Side-chain replacements in an antibody Fv against UPF0250 protein CUN60_10795

A methionine on one strand of the target, with the first light-chain loop gathered around it, marked the binding site on UPF0250 protein CUN60_10795 from Pseudomonadota. The structures were computed, and every statement about binding is a prediction drawn from a modeled interface, with nothing measured.

Target sequence (possibly one domain of the protein): MSENSKMEELLQFPCSFAIKIMGFNHPELIAEVSAIIIKHTEGFNHEKDLQYKLSRAGNYLSITANINATSKAQLDSIYLALNSHPLVKITL

Starting Fv: VH: EVKLEESGGGLVQPGGSMKLSCVASGIDVSRKDFSWVRQSPEKGLEWVAEIMNKYFGGATHYAASVKGRFTISRDDSKSSVYLQMNNLRPEDTGIYYCTTPVKGYTTIAYWGQGTSLTVSS VL: DIVLTQSPASLAVSLGQRATISCRASESENEDGIYLRNWFQQRPGQPPKLLIYAASRLASGVPARFSGSGSGTDFSLNIHPMEEDDTAMYFCQQLGVFSATFGGGTKLEIK

Modelled complex:
Amino acid sequence: MSENSKMEELLQFPCSFAIKIMGFNHPELIAEVSAIIIKHTEGFNHEKDLQYKLSRAGNYLSITANINATSKAQLDSIYLALNSHPLVKITL
Amino acid sequence: EVKLEESGGGLVQPGGSMKLSCVASGIDVSRKDFSWVRQSPEKGLEWVAEIMNKYFGGATHYAASVKGRFTISRDDSKSSVYLQMNNLRPEDTGIYYCTTPVKGYTTIAYWGQGTSLTVSS
Amino acid sequence: DIVLTQSPASLAVSLGQRATISCRASESENEDGIYLRNWFQQRPGQPPKLLIYAASRLASGVPARFSGSGSGTDFSLNIHPMEEDDTAMYFCQQLGVFSATFGGGTKLEIK
Repeated sequence: MSENSKMEELLQFPCSFAIKIMGFNHPELIAEVSAIIIKHTEGFNHEKDLQYKLSRAGNYLSITANINATSKAQLDSIYLALNSHPLVKITL
Repeated sequence: EVKLEESGGGLVQPGGSMKLSCVASGIDVSRKDFSWVRQSPEKGLEWVAEIMNKYFGGATHYAASVKGRFTISRDDSKSSVYLQMNNLRPEDTGIYYCTTPVKGYTTIAYWGQGTSLTVSS
Repeated sequence: DIVLTQSPASLAVSLGQRATISCRASESENEDGIYLRNWFQQRPGQPPKLLIYAASRLASGVPARFSGSGSGTDFSLNIHPMEEDDTAMYFCQQLGVFSATFGGGTKLEIK
């Protein structure tokens, strides 16, 4: 059983969950990430619930999106959509 | 469901040319970056080239060892990625894999089965 | 370009024991403590298979006996307990923005 699988089985829903995204430094990145999260959640406000920081070399934006996670299926759907996006380098 | 199939390898003499193909199924090719990675007994795995998704206009990047000789390209209408290899050298010998990027949770980093290239007189 | 030095080149480990494979990067590169460092397993006649991404995250379907650790220039793959099916080649990888580099590989065998 993987470490990720063990952690996911222990989550008690609903809960606050922080999704970390590293994306390319591109003018559309924040809007595109926000749109994905809004599609899968209720009440997400990118001005309040999303923080980001430019990487040291300026190539990436490191994003933390704080969501109200309601199920493992919802979380998996969000991660799948983020990881399918061309501007997203990796999710954590 | 996702499958990457390479083809076009074979035997070629030094100085010759060869074009490799990678056909992708089960994904929207236009939204993905692709890479070629080669493998030989002497050098192990070696990244060769990449081609970026639509937000980067299909920009290309190359390892120093192949820059100026190899050209990666894509035809999204055919769900295909190509590697044109010119002025081949014996050190280009190896198995060439088509790959997609490692993205994290819920994704799989896809690799094809590889196509073999031998550059020998 | 970043150079990855992987060691040892060959390793034999008794069944049930711990195998440790090391990789050292020529530069310490990270984004807010996130290292784009991967580990791959390759069995004979097969393409590489992802084990670990982002230095320490286990890829889907990979057993918990695999783990990745390290920061700065040094990172490692641990296998504990060692099983017969773990006999394979292992490669570390560092992703750049528009590039990737692999380590030289480690042949892992049952002692």

Heavy- and light-chain residues carry the prefixes H: and L:, target residues carry none, and numbering is sequential along each chain. Initially, CDR-L1 covered the strand residues M22, K53, Y60 and S62, CDR-H2 lay against F24, P86 and L87, and CDR-H3 ran from the helix bearing D76 and N83 to the strand bearing T91. Each step altered the current lead and was compared with it, beginning with the starting Fv.

The first step was L:D32->E, and predicted binding stayed put. In CDR-L1, the aspartate had formed a salt bridge with K53 and a hydrogen bond with S62. The longer glutamate kept the salt bridge and rested against S62 without bonding to it. The acid's exact reach appeared to matter little, and the lead was unchanged.

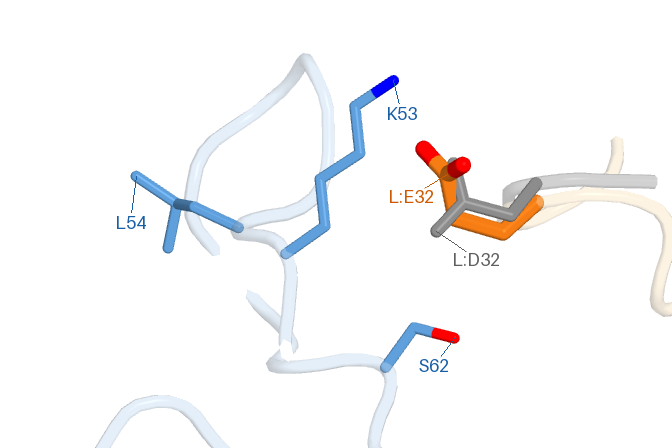
L:D32->E near K53, L54 and S62, with the old side chain gray, the new one orange and target residues blue, as in all close-ups. Here and below, any dashes link polar atoms that lie close in one sampled model; the text follows the consensus of the predictions, so the two can differ.

As for L:D32->G, predicted binding was essentially unaffected. Glycine gave up the salt bridge with K53 but reached S62 through a backbone hydrogen bond. This suggested that the charge pair contributed little overall, as is common where water competes for both partners. The aspartate stayed.

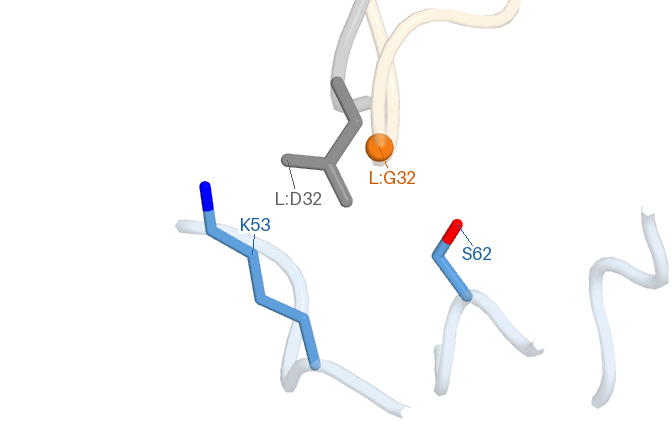
L:D32->G beside K53 and S62.

H:K103->Y + H:T106->E, both in CDR-H3, disfavored binding in the model. The lysine had packed against N83 and V88 and hydrogen-bonded to the backbones of H85, V88 and T91, whereas tyrosine only grazed that area. The threonine's hydrogen bond to the L80 backbone also disappeared, and the glutamate lay against N4, close to the like charge of D76. Lost bonds and repulsion were both plausible causes, and the pair was discarded.

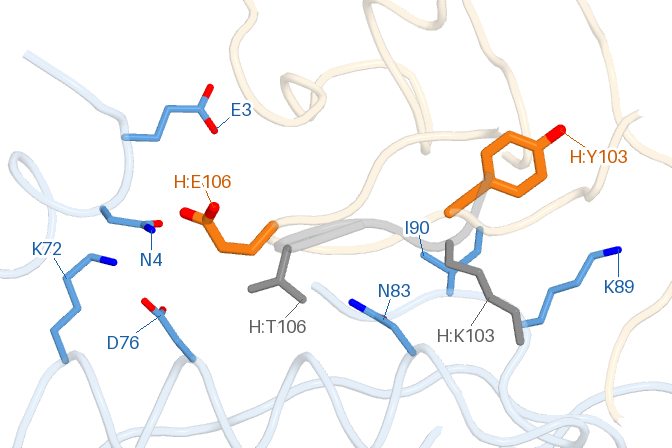
H:K103->Y + H:T106->E among E3, N4, K72, D76, N83, K89 and I90.

With H:T106->Y, the predicted interaction was reinforced. In place of threonine's bond to the L80 backbone, tyrosine packed along D76, Y79 and L80 and hydrogen-bonded to E8 and D76. Its neighbor H:Y105 surrendered its own contacts with D76 and Y79. A ring tipped with a hydroxyl seemed well matched to this helix face, which combines nonpolar surface with acidic groups. This design became the current lead.

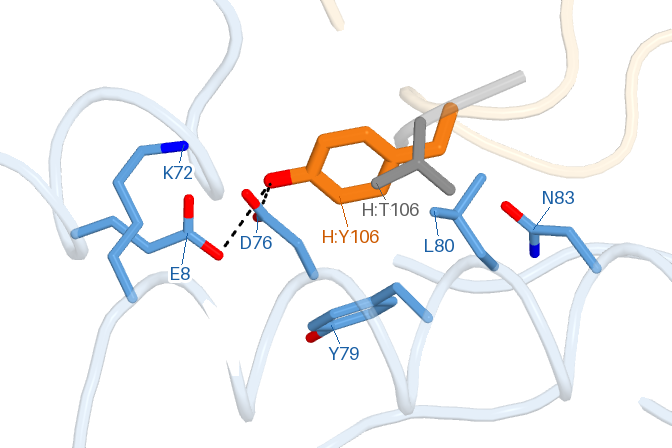
H:T106->Y with E8, K72, D76, Y79, L80 and N83.

Following L:E31->F + L:R57->N, the complex showed improved predicted binding. The glutamate in CDR-L1 had touched M22, S55 and Y60 and hydrogen-bonded to S55. Phenylalanine lost that bond but extended the packing to K53, L54, L61 and S62, while L:D32 gained a salt bridge with K20. In CDR-L2, the arginine had by then been bonding to E3 and N4, and asparagine merely brushed L92. Covering the strands with a nonpolar ring was a plausible source of the gain, although neither replacement was tested alone. Both entered the lead.

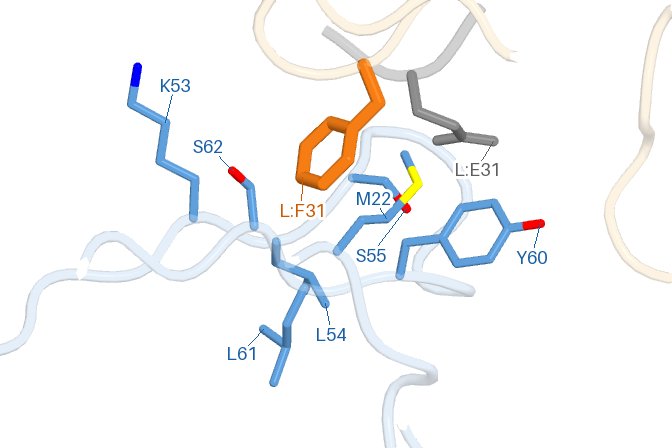
L:E31->F with M22, K53, L54, S55, Y60, L61 and S62.

The next step was H:Y55->N + H:T107->S, and predicted binding went down sharply. The CDR-H2 tyrosine had covered H85, P86 and L87, of which asparagine retained only P86. In CDR-H3, the threonine had packed on N83 and bonded to its backbone, whereas serine hardly reached it. The binder also shifted on the target. Smaller side chains may have removed support at both places, but their shares could not be separated. Neither was kept.

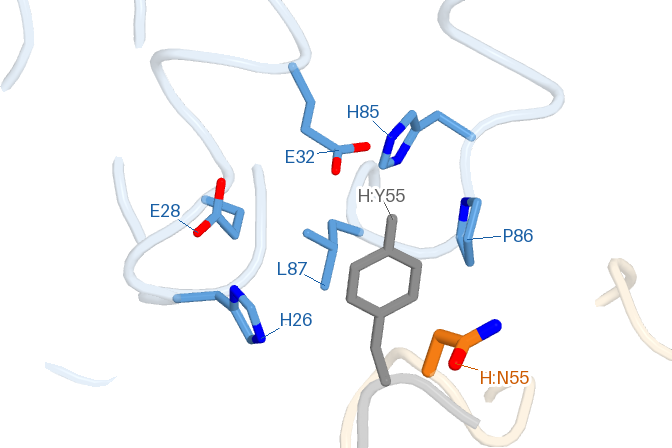
H:Y55->N with H26, E28, E32, H85, P86 and L87.

In the case of L:F31->K + L:D32->W, predicted binding suffered badly. Lysine abandoned the phenylalanine's broad packing and sat near the positive charge of R56. Tryptophan lay against M22 and S55 but lost the salt bridges with K20 and K53, and the binder moved. Since removing the acid had been tolerated in an earlier lead, the lost ring, the repulsion or tryptophan's bulk seemed likelier causes. The lead stood.

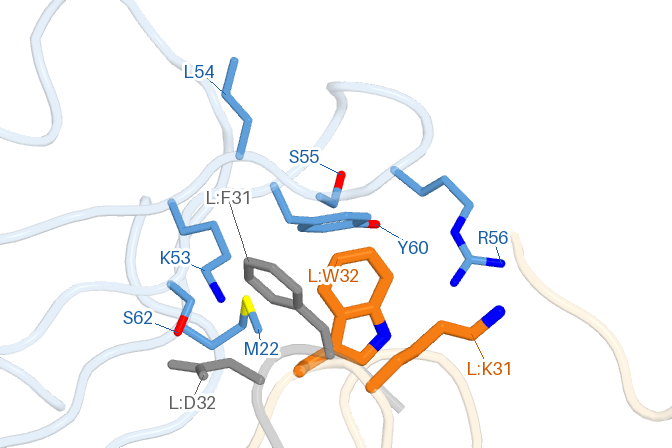
L:F31->K + L:D32->W among M22, K53, L54, S55, R56, Y60 and S62.

H:F56->L, in CDR-H2, favored binding in the model. Leucine packed against F24 and L87, just as phenylalanine had. Elsewhere, H:K103 gained contact with K89 and a backbone hydrogen bond to T91, while H:Y55 drew away from H85 and L87. The smaller, branched side chain may have fitted this hydrophobic patch more comfortably, but the contacts gave no clear explanation. The leucine joined the lead.

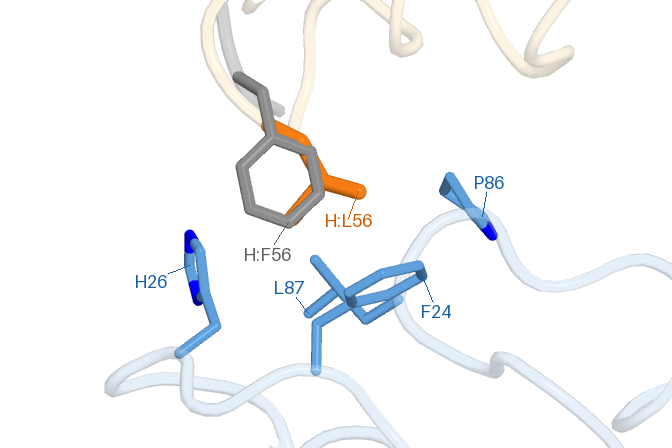
H:F56->L with F24, H26, P86 and L87.

With L:F98->E, the predicted interaction was undermined. The CDR-L3 phenylalanine had rested on N59, whereas glutamate touched Y60 and found no charged partner. Backbone hydrogen bonds from CDR-H3 to E3, N83 and T91 were also lost. An unpaired charge is costly to shield from water, which may account for the decline. Phenylalanine was retained.

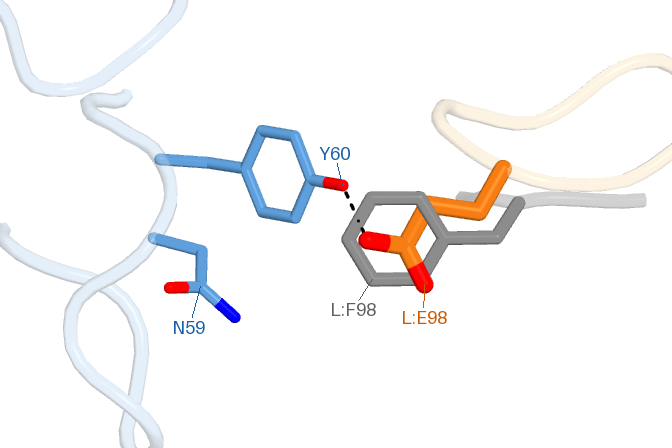
L:F98->E near N59 and Y60, with the old binder superimposed on the new pose.

Following H:Y106->E + L:A100->Y, the complex showed impaired predicted binding. Glutamate lost the tyrosine's packing along the helix and brought a negative charge close to D76, although H:Y105 moved in to contact D76 and Y79. In CDR-L3, the alanine had made no steady contact, and the new tyrosine only skimmed K89. The trouble appeared to lie at the helix, but this pair alone could not establish that. It was dropped.

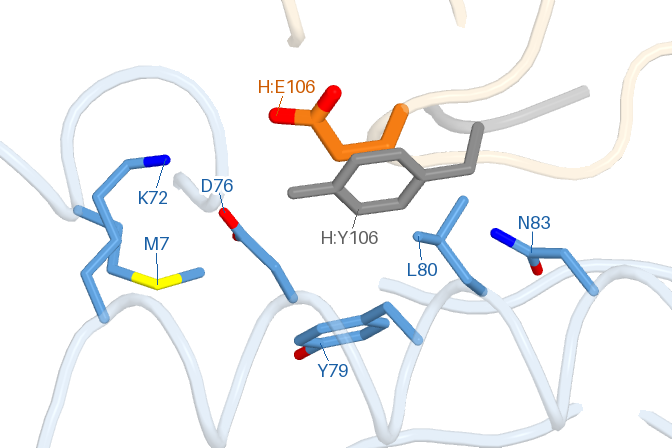
H:Y106->E with M7, K72, D76, Y79, L80 and N83.

The next replacement was H:G104->T, and predicted binding fell steeply. This CDR-H3 glycine had lightly touched E3, N83, I90 and T91, and threonine remained only loosely against N83 and T91. Around it, H:K103 and H:Y106 lost the hydrogen bonds from their backbones to N83, and H:Y105 lost its own to E3, despite some new contacts. The loop probably needed glycine's small size or backbone freedom to sit closely, and glycine stayed.

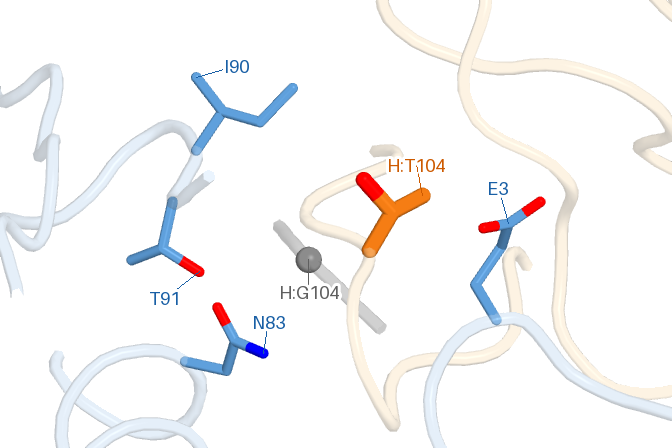
H:G104->T with E3, N83, I90 and T91.

As for H:R31->K, predicted binding was largely unaffected. In CDR-H1, arginine and lysine both packed against P86 without forming a salt bridge. Either long side chain could apparently supply this contact, and the lead kept arginine.

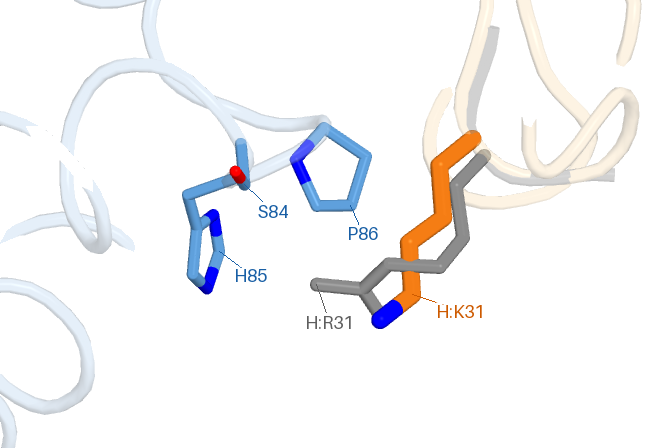
H:R31->K beside S84, H85 and P86.

H:Y106->E by itself had a roughly neutral influence on predicted binding. The tyrosine's contacts with D76, Y79, L80 and N83 vanished, and glutamate just grazed N4, this time without crowding D76. Meanwhile H:Y105 again packed on D76 and Y79 and hydrogen-bonded to D76. The neighboring tyrosine thus seemed able to compensate, so the ring at H:106 was not indispensable. The lead was unchanged.

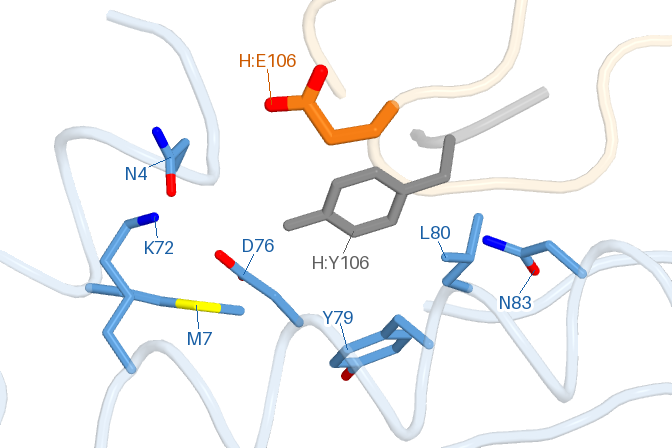
H:Y106->E with N4, M7, K72, D76, Y79, L80 and N83.

With L:L95->T, the predicted interaction was essentially undisturbed. The CDR-L3 leucine had made only glancing contact with K89, and threonine made no steady contact at all. There was apparently little to lose at this margin of the site, and the replacement was not adopted.

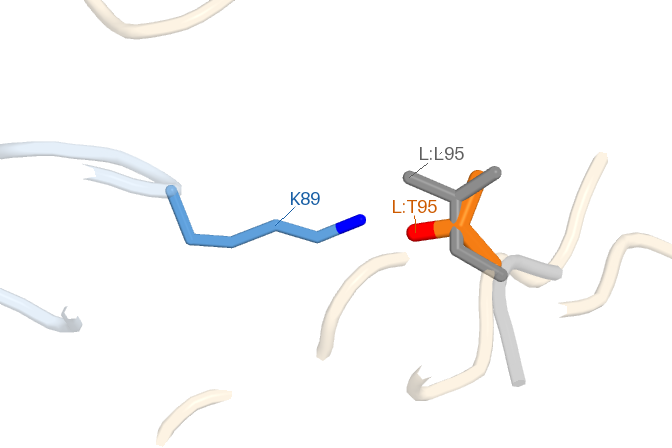
L:L95->T near K89.

Following L:A100->Y alone, the complex showed about the same predicted binding. Neither alanine nor tyrosine engaged the target steadily, and the lead stood. Both this replacement and H:Y106->E were therefore tolerated singly, although predicted binding had declined when they were combined. The glutamate's approach to D76 in the combination was one possible reason.

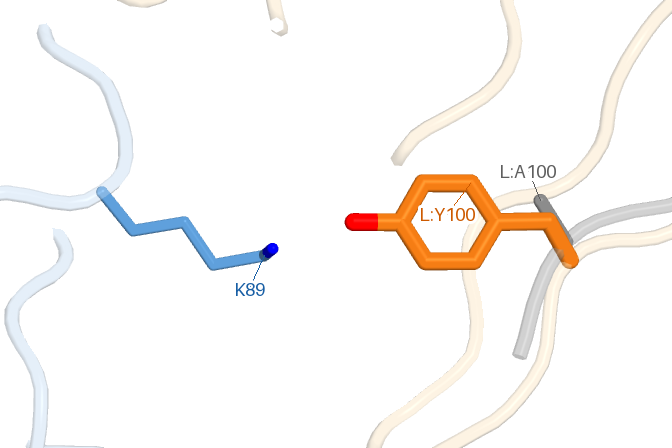
L:A100->Y near K89.

The next step was H:G104->H + L:F31->W, and predicted binding dropped heavily. Histidine pressed against T91 and L92 where glycine had made only light contact, and CDR-H3 again lost hydrogen bonds from its backbone to E3 and N83, along with one to T91. Tryptophan kept M22, Y60 and S62 and added I21, but left L54, S55 and L61. The resemblance to H:G104->T pointed toward the loss of glycine, although tryptophan's share remained unknown. Both were discarded.

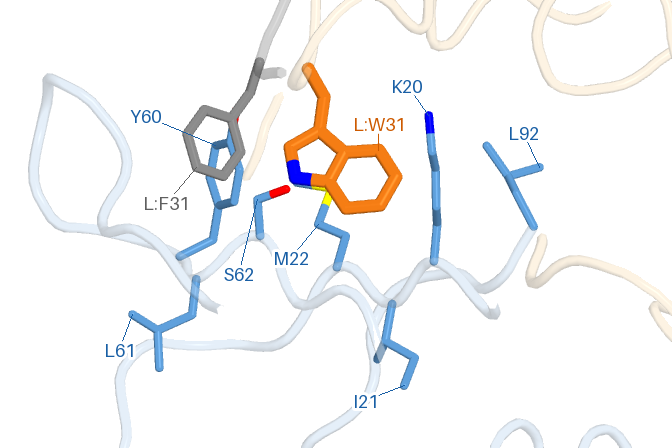
L:F31->W with K20, I21, M22, Y60, L61, S62 and L92.

In the case of H:Y55->W, predicted binding hardly changed. The tyrosine had packed on P86 and bonded to H26 through its backbone. Tryptophan lost that bond but covered both P86 and L87. Either aromatic ring seemed adequate against the proline, and tyrosine was kept.

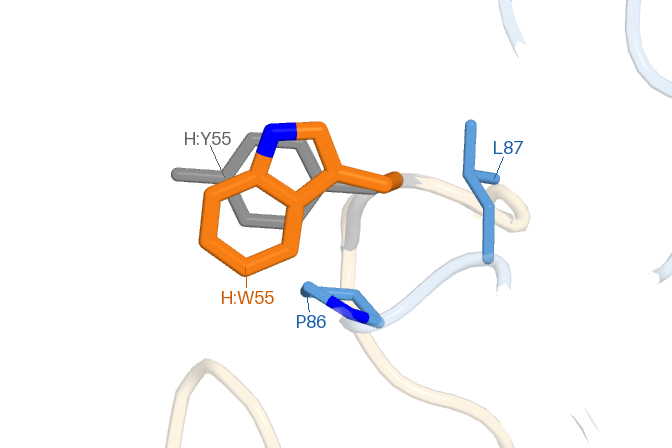
H:Y55->W against P86 and L87.

The best design overall carried H:F56->L + H:T106->Y + L:E31->F + L:R57->N. Its predicted binding was far better than that of the starting Fv, and its interface was modeled with confidence.

Final Fv: VH: EVKLEESGGGLVQPGGSMKLSCVASGIDVSRKDFSWVRQSPEKGLEWVAEIMNKYLGGATHYAASVKGRFTISRDDSKSSVYLQMNNLRPEDTGIYYCTTPVKGYYTIAYWGQGTSLTVSS VL: DIVLTQSPASLAVSLGQRATISCRASESENFDGIYLRNWFQQRPGQPPKLLIYAASNLASGVPARFSGSGSGTDFSLNIHPMEEDDTAMYFCQQLGVFSATFGGGTKLEIK

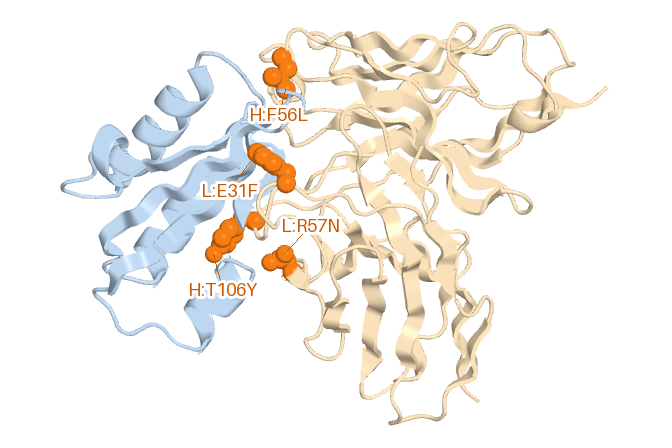
The whole final complex, with the target pale blue, the binder pale orange and side chains that differ from the start as orange spheres.

Taken together, the predictions favored nonpolar cover on the target's strands and a closely seated CDR-H3. The surface around M22 and Y60 was best served by phenylalanine at L:31, introduced together with asparagine at L:57. The F24 and L87 patch preferred leucine to phenylalanine at H:56, P86 accepted tyrosine or tryptophan at H:55, and N59 was better matched by phenylalanine than glutamate at L:98. The helix face at D76, Y79 and L80 favored tyrosine over threonine at H:106, although H:Y105 could apparently stand in. Glycine at H:104 was the clearest requirement, beside a lysine at H:103 that bonded to the target's backbone. H:31, L:32, L:95 and L:100 tolerated the single replacements tried.

The predictions argued against any larger residue tried at H:104 and against an unpaired acid at L:98. With less certainty, because the evidence came from paired replacements, they also disfavored tyrosine at H:103, shrinking H:55 and H:107 together, and placing an acid close to D76 or a lysine close to R56.